Biochemist: The target is a DUF3795 domain-containing protein from Bacillota: MTVMKEILSKCGFRCDLCPAYSENITCDEDKKAVSEGWKRLFGFEIPPEEIECVGCHNKGNHPDNGCPVRPCAVERNIENCGFCDNFECDALKTRTGFLDDYLKKRSVDISTADYERYIVPYESRERMKSIKSKNELDNNLK

The starting nanobody, numbered sequentially along its chain: QVQLVESGGGLVQAEGSLRLSCLVSGDSFSTSNVGWYRQAPGKQREFVARIFFFGSIDYADSVRGRFTISKDNSKKTLYLQMGSLQPEDTAVYYCRLNSYDEYWGQGTQVTVSS

Predicted complex (target, then binder):
């Protein structure tokens, strides 16, 4: 029995829930399904052979190679943006907030299965705010 | 109805710069992927640059380092800053907006003289 471990990207996505994360890929059919799902929901066209993601904390393939958050967080040597003095910069606001208006317009068209697989992993706004608030409380040294 | 109107094209000398704009009508700008494509005479339309609504940016290799794509959601405007222009960049440049539906502008001509 496998114990699920939470793995966060630099912007607070749940890599452990992400269908592209290498630990969640078991066969070529999995890669094809993610490629098609990302295209269908987000218009994000990544071929199956480029789907497997090693996560933001490892060198290797990241299918979202145009992401502005990962390179910034890596350069700053921070675990995630909840540890950044510039919280909440515009790049982070986009990464954590992009689903807000999207779901208002599209939620009736998204099946329960697609929501669980392709939306839930990327709902990070409240998580990142919680991490930042906890870090600010700790820094106040009460 | 979504409409896309490009502007900012013109004639410029090699190594020069231009800034293109695309004004988008309707409510879908911030929730759509937006980008620039171009078509030279007798050639197929080709990808230039794109901003995904989740914030990632993608460039064609031929323009990486020379062109910068940006947008302003409040003005519903997509921009393309083109630097170090070469005669090979001569084309009609089209604005594209998509996520579920796809929309194209009518294009703006960019001509780079040697």
């Amino acid at each position: 029995m496998t114990v699920m471990k939470e793995i966060l990207s630099k912007c607070g996505f749940r890599c452990d829930l992400c269908p592209a994360y290498s630990e969640n890929i078991t066969c070529d059919e999995d890669k094809k399904a993610v490629s098609e799902g990302w295209k269908r929901l987000f218009g994000f066209e990544i071929p199956p052979e480029e789907i497997e993601c090693v996560g933001c904390h490892n060198k290797g393939n990241h299918p979202d190679n145009g992401c502005p958050v990962r390179p910034c967080a890596v350069e700053r040597n921070i675990e995630n943006c909840g540890f950044c003095d510039n919280f909440e910069c515009d790049a982070l606001k986009t990464r954590t907030g992009f689903l807000d208006d999207y779901l208002k317009k599209r939620s009736v068209d998204i099946s329960t299965a697609d929501y669980e697989r392709y939306i839930v992993p990327y709902e990070s706004r409240e998580r990142m705010k919680s991490i930042k608030s906890k870090n600010e409380l700790d820094n106040n040294l009460k | 109805q979504v409409q896309l109107v490009e502007s900012g094209g013109g004639l410029v000398q090699a190594e020069g710069s231009l800034r293109l704009s695309c004004l988008v009508s309707g409510d879908s700008f911030s929730t759509s992927n937006v980008g620039w494509y171009r078509q030279a005479p007798g050639k197929q339309r080709e990808f230039v640059a794109r901003i995904f609504f989740f914030g990632s940016i993608d460039y064609a290799d031929s323009v990486r380092g020379r062109f910068t794509i940006s947008k302003d959601n409040s003005k519903k405007t997509l921009y393309l800053q083109m630097g170090s222009l070469q005669p090979e960049d001569t084309a009609v440049y089209y604005c594209r907006l998509n996520s579920y539906d796809e929309y194209w502008g009518q294009g703006t001509q960019v001509t780079v003289s040697s």

Structural biologist: Every structure here, and every verdict on binding, is computed rather than measured.

Biochemist: Before I order p.Phe54Trp, is it predicted to hurt binding?

Structural biologist: Yes, predicted binding suffers badly. In CDR2, Phe54 packs against target Phe44 and Phe98, and its backbone hydrogen-bonds to target Arg95. Tryptophan is also aromatic, yet the mutant has no reliable pose, so contacts cannot explain the loss.

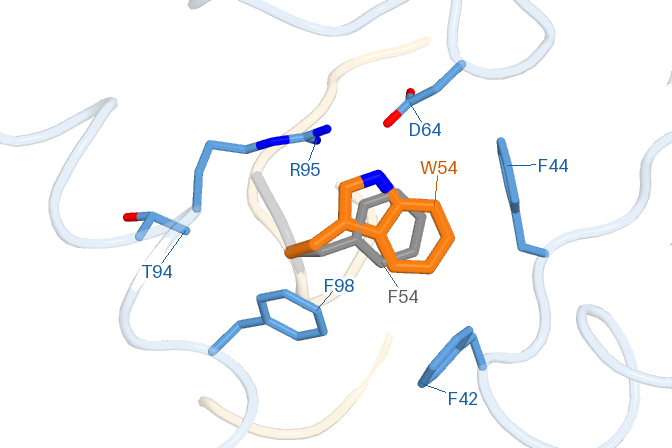
The p.Phe54Trp mutation overlaid on the reference pose near target Phe44, Arg95 and Phe98, with the old side chain gray, the new orange and the target blue. Throughout, dashed lines are the polar contacts of just the one model drawn; some don't hold up in repeat predictions, and the text doesn't count them.

Biochemist: True or false: p.Asn33Val with p.Tyr100Gly would boost predicted affinity.

Structural biologist: False; it drops sharply. Asn33 in CDR1 hydrogen-bonds to the target's Phe42 backbone, which valine's side chain cannot do, while Tyr100 in CDR3 only grazes target Arg106. No dependable pose emerges, and neither mutation can be singled out.

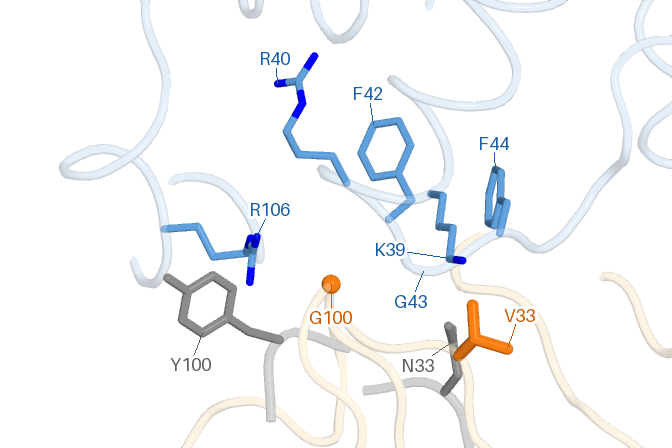
The p.Asn33Val and p.Tyr100Gly mutations with target Phe42, Gly43 and Arg106.

Biochemist: Would p.Phe54Trp with p.Tyr100Gly be expected to bind better or worse than the reference?

Structural biologist: Better, and this mutant becomes the reference. Trp54 retains target Phe44 and Phe98, adds Phe42, and hydrogen-bonds to target Asp64 instead of Arg95. Gly100 makes no lasting contact. Since tryptophan alone fares poorly, removing the tyrosine may let the binder settle so that the larger ring fits.

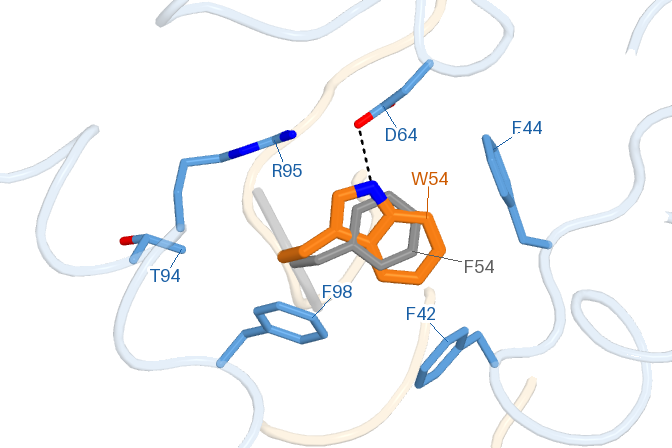
The p.Phe54Trp mutation among target Phe42, Phe44, Asp64 and Phe98.

Biochemist: On that background, is p.Asn33Val harmful or helpful to the modelled complex?

Structural biologist: Helpful, so it carries forward. Asn33's hydrogen bonds to the target backbone at Phe42 and Gly43 give way to valine packing against Gly43. Binder Asn98 also gains contacts with target Gly43 and Glu45. This differs from the earlier valine mutant only by Trp54, so these positions apparently depend on each other.

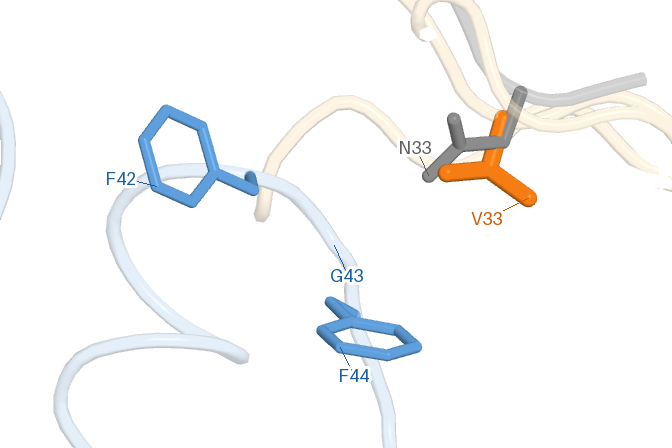
The p.Asn33Val mutation beside target Phe42, Gly43 and Phe44.

Biochemist: Does p.Phe52Met with p.Ile57Gln improve predicted binding, or is it a liability?

Structural biologist: It improves it, and both join the reference. These CDR2 positions keep their roles: Met52 rests on target Phe44, and Gln57 preserves the backbone-to-backbone hydrogen bond with target Gly66. Binder Arg50 now reaches target Phe44 and the Glu45 backbone, although binder Glu102 comes near Glu45's like charge. Flexible methionine may make room for Arg50, but the credit belongs to the pair.

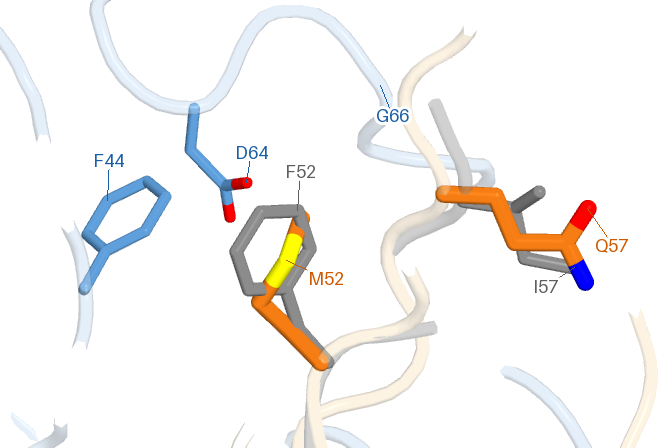
The p.Phe52Met and p.Ile57Gln mutations with target Phe44, Asp64 and Gly66.

Biochemist: After p.Arg96Lys, is the binder predicted to attach better than before?

Structural biologist: No, about as before, so arginine stays. Either residue, at the base of CDR3, forms a salt bridge with target Glu45, suggesting that positive charge matters more than its shape.

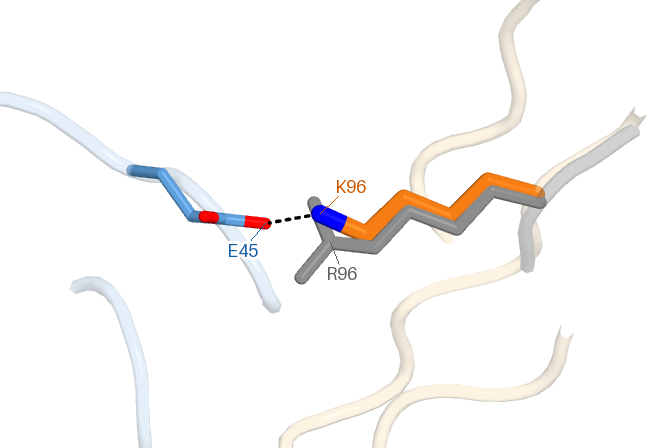
The p.Arg96Lys mutation opposite target Glu45.

Biochemist: Before I order p.Arg50His with p.Met52Arg, should I expect them to hurt binding?

Structural biologist: Yes, predicted binding falls steeply. His50 keeps Arg50's contacts, and Arg52 still touches target Phe44 while adding Ile46 and the Pro63 backbone. But the binder shifts: Asp27 loses its backbone hydrogen bond to target Lys105, and Thr31 leaves target Asp101 and Tyr102. The new contacts apparently fail to compensate for that disruption of CDR1.

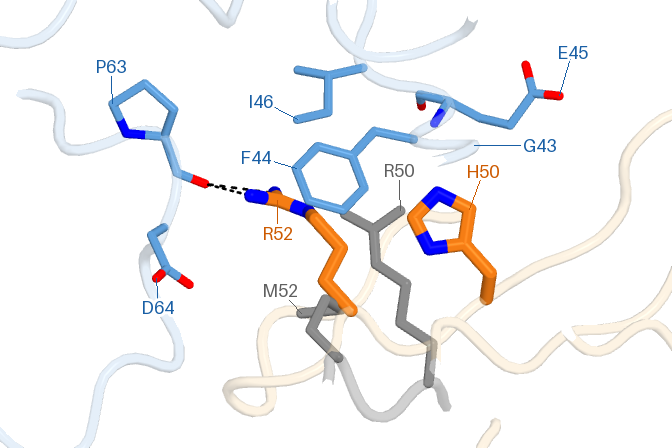
The p.Arg50His and p.Met52Arg mutations near target Phe44, Glu45, Ile46 and Pro63.

Biochemist: True or false: p.Thr31Asp with p.Arg50Ser would raise predicted affinity.

Structural biologist: False; it plunges. The binder adopts a different pose, with Ser50 hydrogen-bonding to target Thr112 and Asp31 near the like-charged target Glu126. In the original pose, aspartate might be repelled by target Asp101, and serine is probably too short to replace Arg50 against target Phe44.

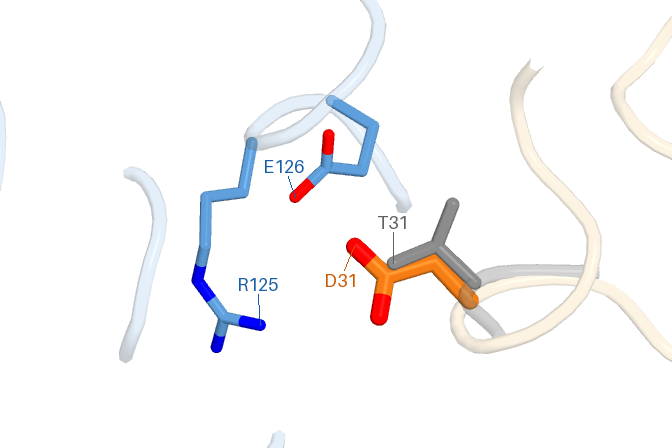
The p.Thr31Asp mutation near target Arg125 and Glu126, with the old binder overlaid on the mutant's pose.

Biochemist: Would p.Val33Gln with p.Arg50Asn bind better or worse in the predictions?

Structural biologist: Far worse than the reference, with no trustworthy pose. Val33 and Arg50 normally meet the target loop from Gly43 to Glutamate 45. Glutamine may crowd it, or asparagine may fall short of it.

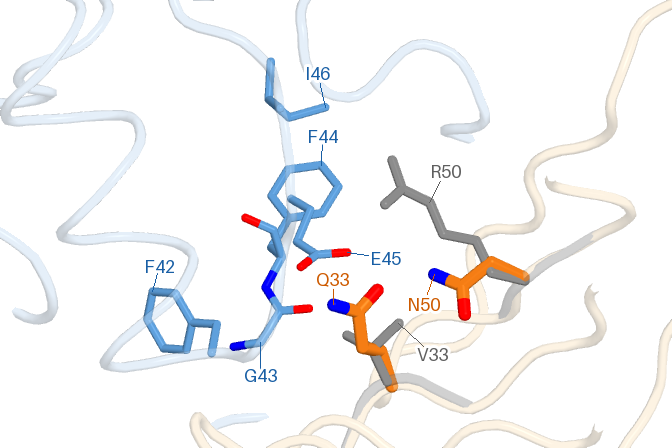
The p.Val33Gln and p.Arg50Asn mutations overlaid on the reference pose by target Gly43, Phe44 and Glu45.

Biochemist: Is p.Asp27Ser with p.Arg96Ala harmful or helpful to the computed complex?

Structural biologist: Very harmful, and the placement is uncertain. Asp27 bonds to target Lys105 through its backbone, which serine could also do, whereas alanine cannot form the salt bridge with target Glu45. I suspect the lost charge, though the pair doesn't isolate it.

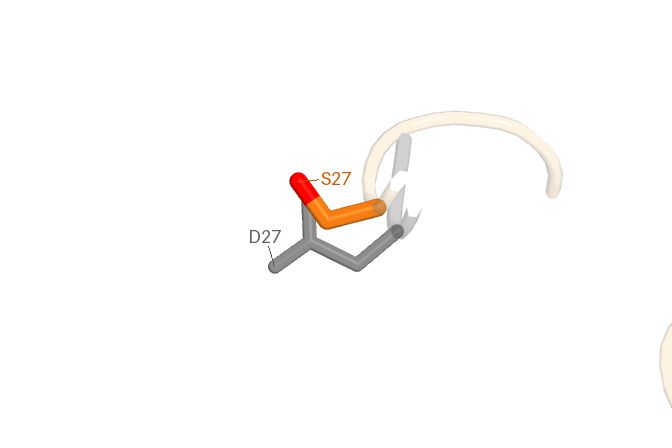
The p.Asp27Ser mutation overlaid on the reference pose, with no target residue close enough to draw.

Biochemist: Does p.Gly55Ser with p.Ser56Asn improve modelled binding, or is it a liability?

Structural biologist: It's a serious liability, yielding no credible pose. Gly55 just brushes target Pro68 and Thr94, while Ser56 hydrogen-bonds to target Asp64 and Arg95 and lies against Gly66. Even modest extra bulk may upset this CDR2 turn.

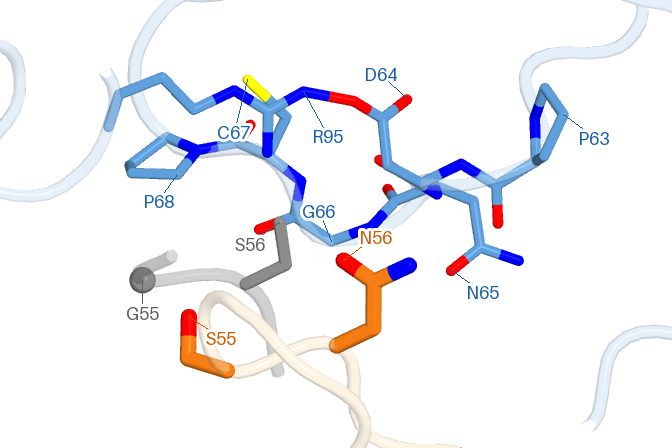
The p.Gly55Ser and p.Ser56Asn mutations near target Asp64, Gly66, Pro68 and Arg95.

Biochemist: After p.Asp27Ile with p.Val33Tyr, is the binder expected to attach better?

Structural biologist: No, much less well, and no pose is convincing. Isoleucine removes a negative charge near target Lys105, and tyrosine puts a large ring where valine sits against target Gly43. Either could be responsible.

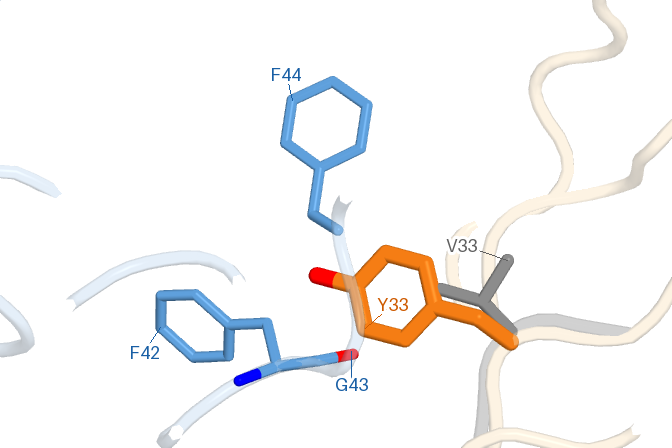
The p.Val33Tyr mutation overlaid on the reference pose beside target Phe42, Gly43 and Phe44.

Biochemist: Before I order p.Ser56Phe with p.Gln57Ile, is there any predicted harm to binding?

Structural biologist: Yes, a great deal, with no reliable pose. Ile57 already supported the backbone bond to target Gly66 in earlier designs. That points toward Phe56, which lacks a hydroxyl for target Asp64 and Arg95, but this remains an inference.

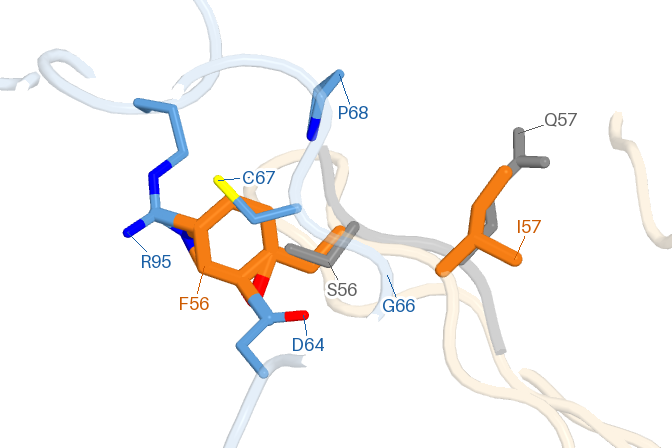
The p.Ser56Phe and p.Gln57Ile mutations with target Asp64, Gly66 and Arg95.

Biochemist: True or false: p.Gly55Trp would boost computed affinity.

Structural biologist: False; it falls heavily, and the pose becomes uncertain. Despite its faint contact with target Pro68 and Thr94, glycine may be needed for its small size or its backbone flexibility. Either would also fit the earlier serine mutant.

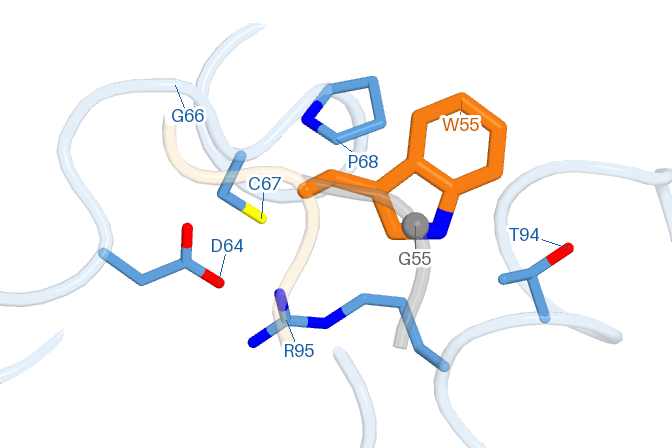
The p.Gly55Trp mutation near target Pro68, Thr94 and Arg95.

Biochemist: Would p.Phe53Leu with p.Gly100Ala be predicted to bind better or worse?

Structural biologist: Much worse, without a dependable pose. Phe53 packs against target Phe98 and Tyr102, where leucine offers less surface and no ring. Gly100 skims target Lys39, Arg40 and Gly43, so a methyl might crowd them or constrain CDR3. The effects cannot be separated.

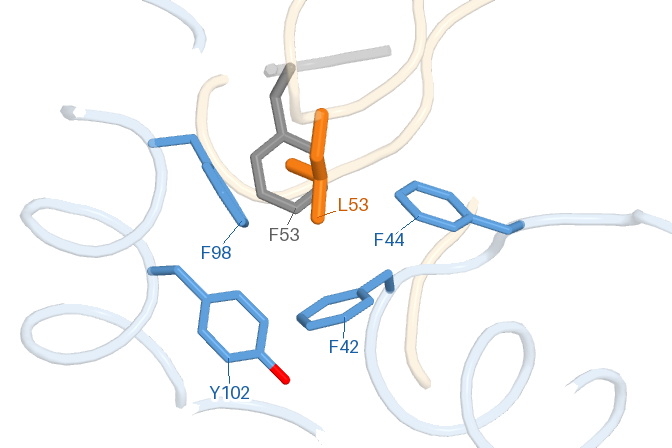
The p.Phe53Leu mutation among target Phe42, Phe44, Phe98 and Tyr102.

Biochemist: Which design comes out best?

Structural biologist: The one carrying p.Asn33Val, p.Phe52Met, p.Phe54Trp, p.Ile57Gln and p.Tyr100Gly, with a confidently modelled interface and far better predicted binding than the start: QVQLVESGGGLVQAEGSLRLSCLVSGDSFSTSVVGWYRQAPGKQREFVARIMFWGSQDYADSVRGRFTISKDNSKKTLYLQMGSLQPEDTAVYYCRLNSGDEYWGQGTQVTVSS

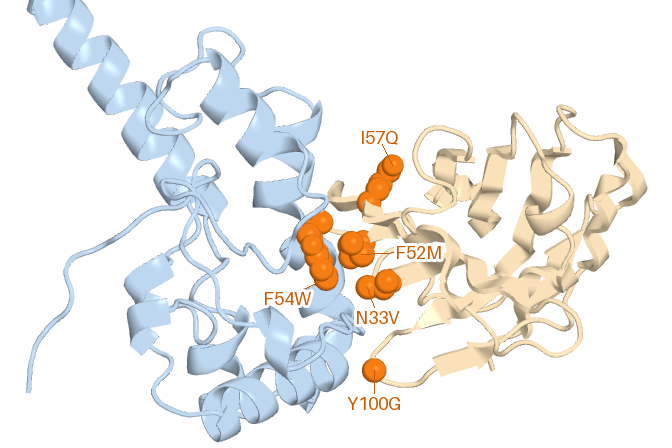
The final complex, with the target pale blue, the binder pale orange and side chains that differ from the start as orange spheres.

Biochemist: So what does this target want from a binder?

Structural biologist: The predictions favor hydrophobic CDR2 side chains, Met52, Phe53 and Trp54, against the target's aromatic patch of Phe42, Phe44, Phe98 and Tyr102, with Trp54 accompanied by Gly100. Beside them, small, polar Ser56 serves target Asp64 and Arg95, and the binder backbone at 57 pairs with target Gly66. The target loop from Gly43 to Glu45 suits compact Val33, long Arg50 and a positive charge at 96, while CDR1's Asp27 and Thr31 hold the target helix from Asp101 to Lys105.

They disfavor bulk at binder position 55 and, on the weaker evidence of paired mutations, larger residues at 33, 56 or 100, shorter ones at 50, and an uncharged 96. Judge mutations in context, because Trp54 and Val33 each appear in both poorer and better mutants.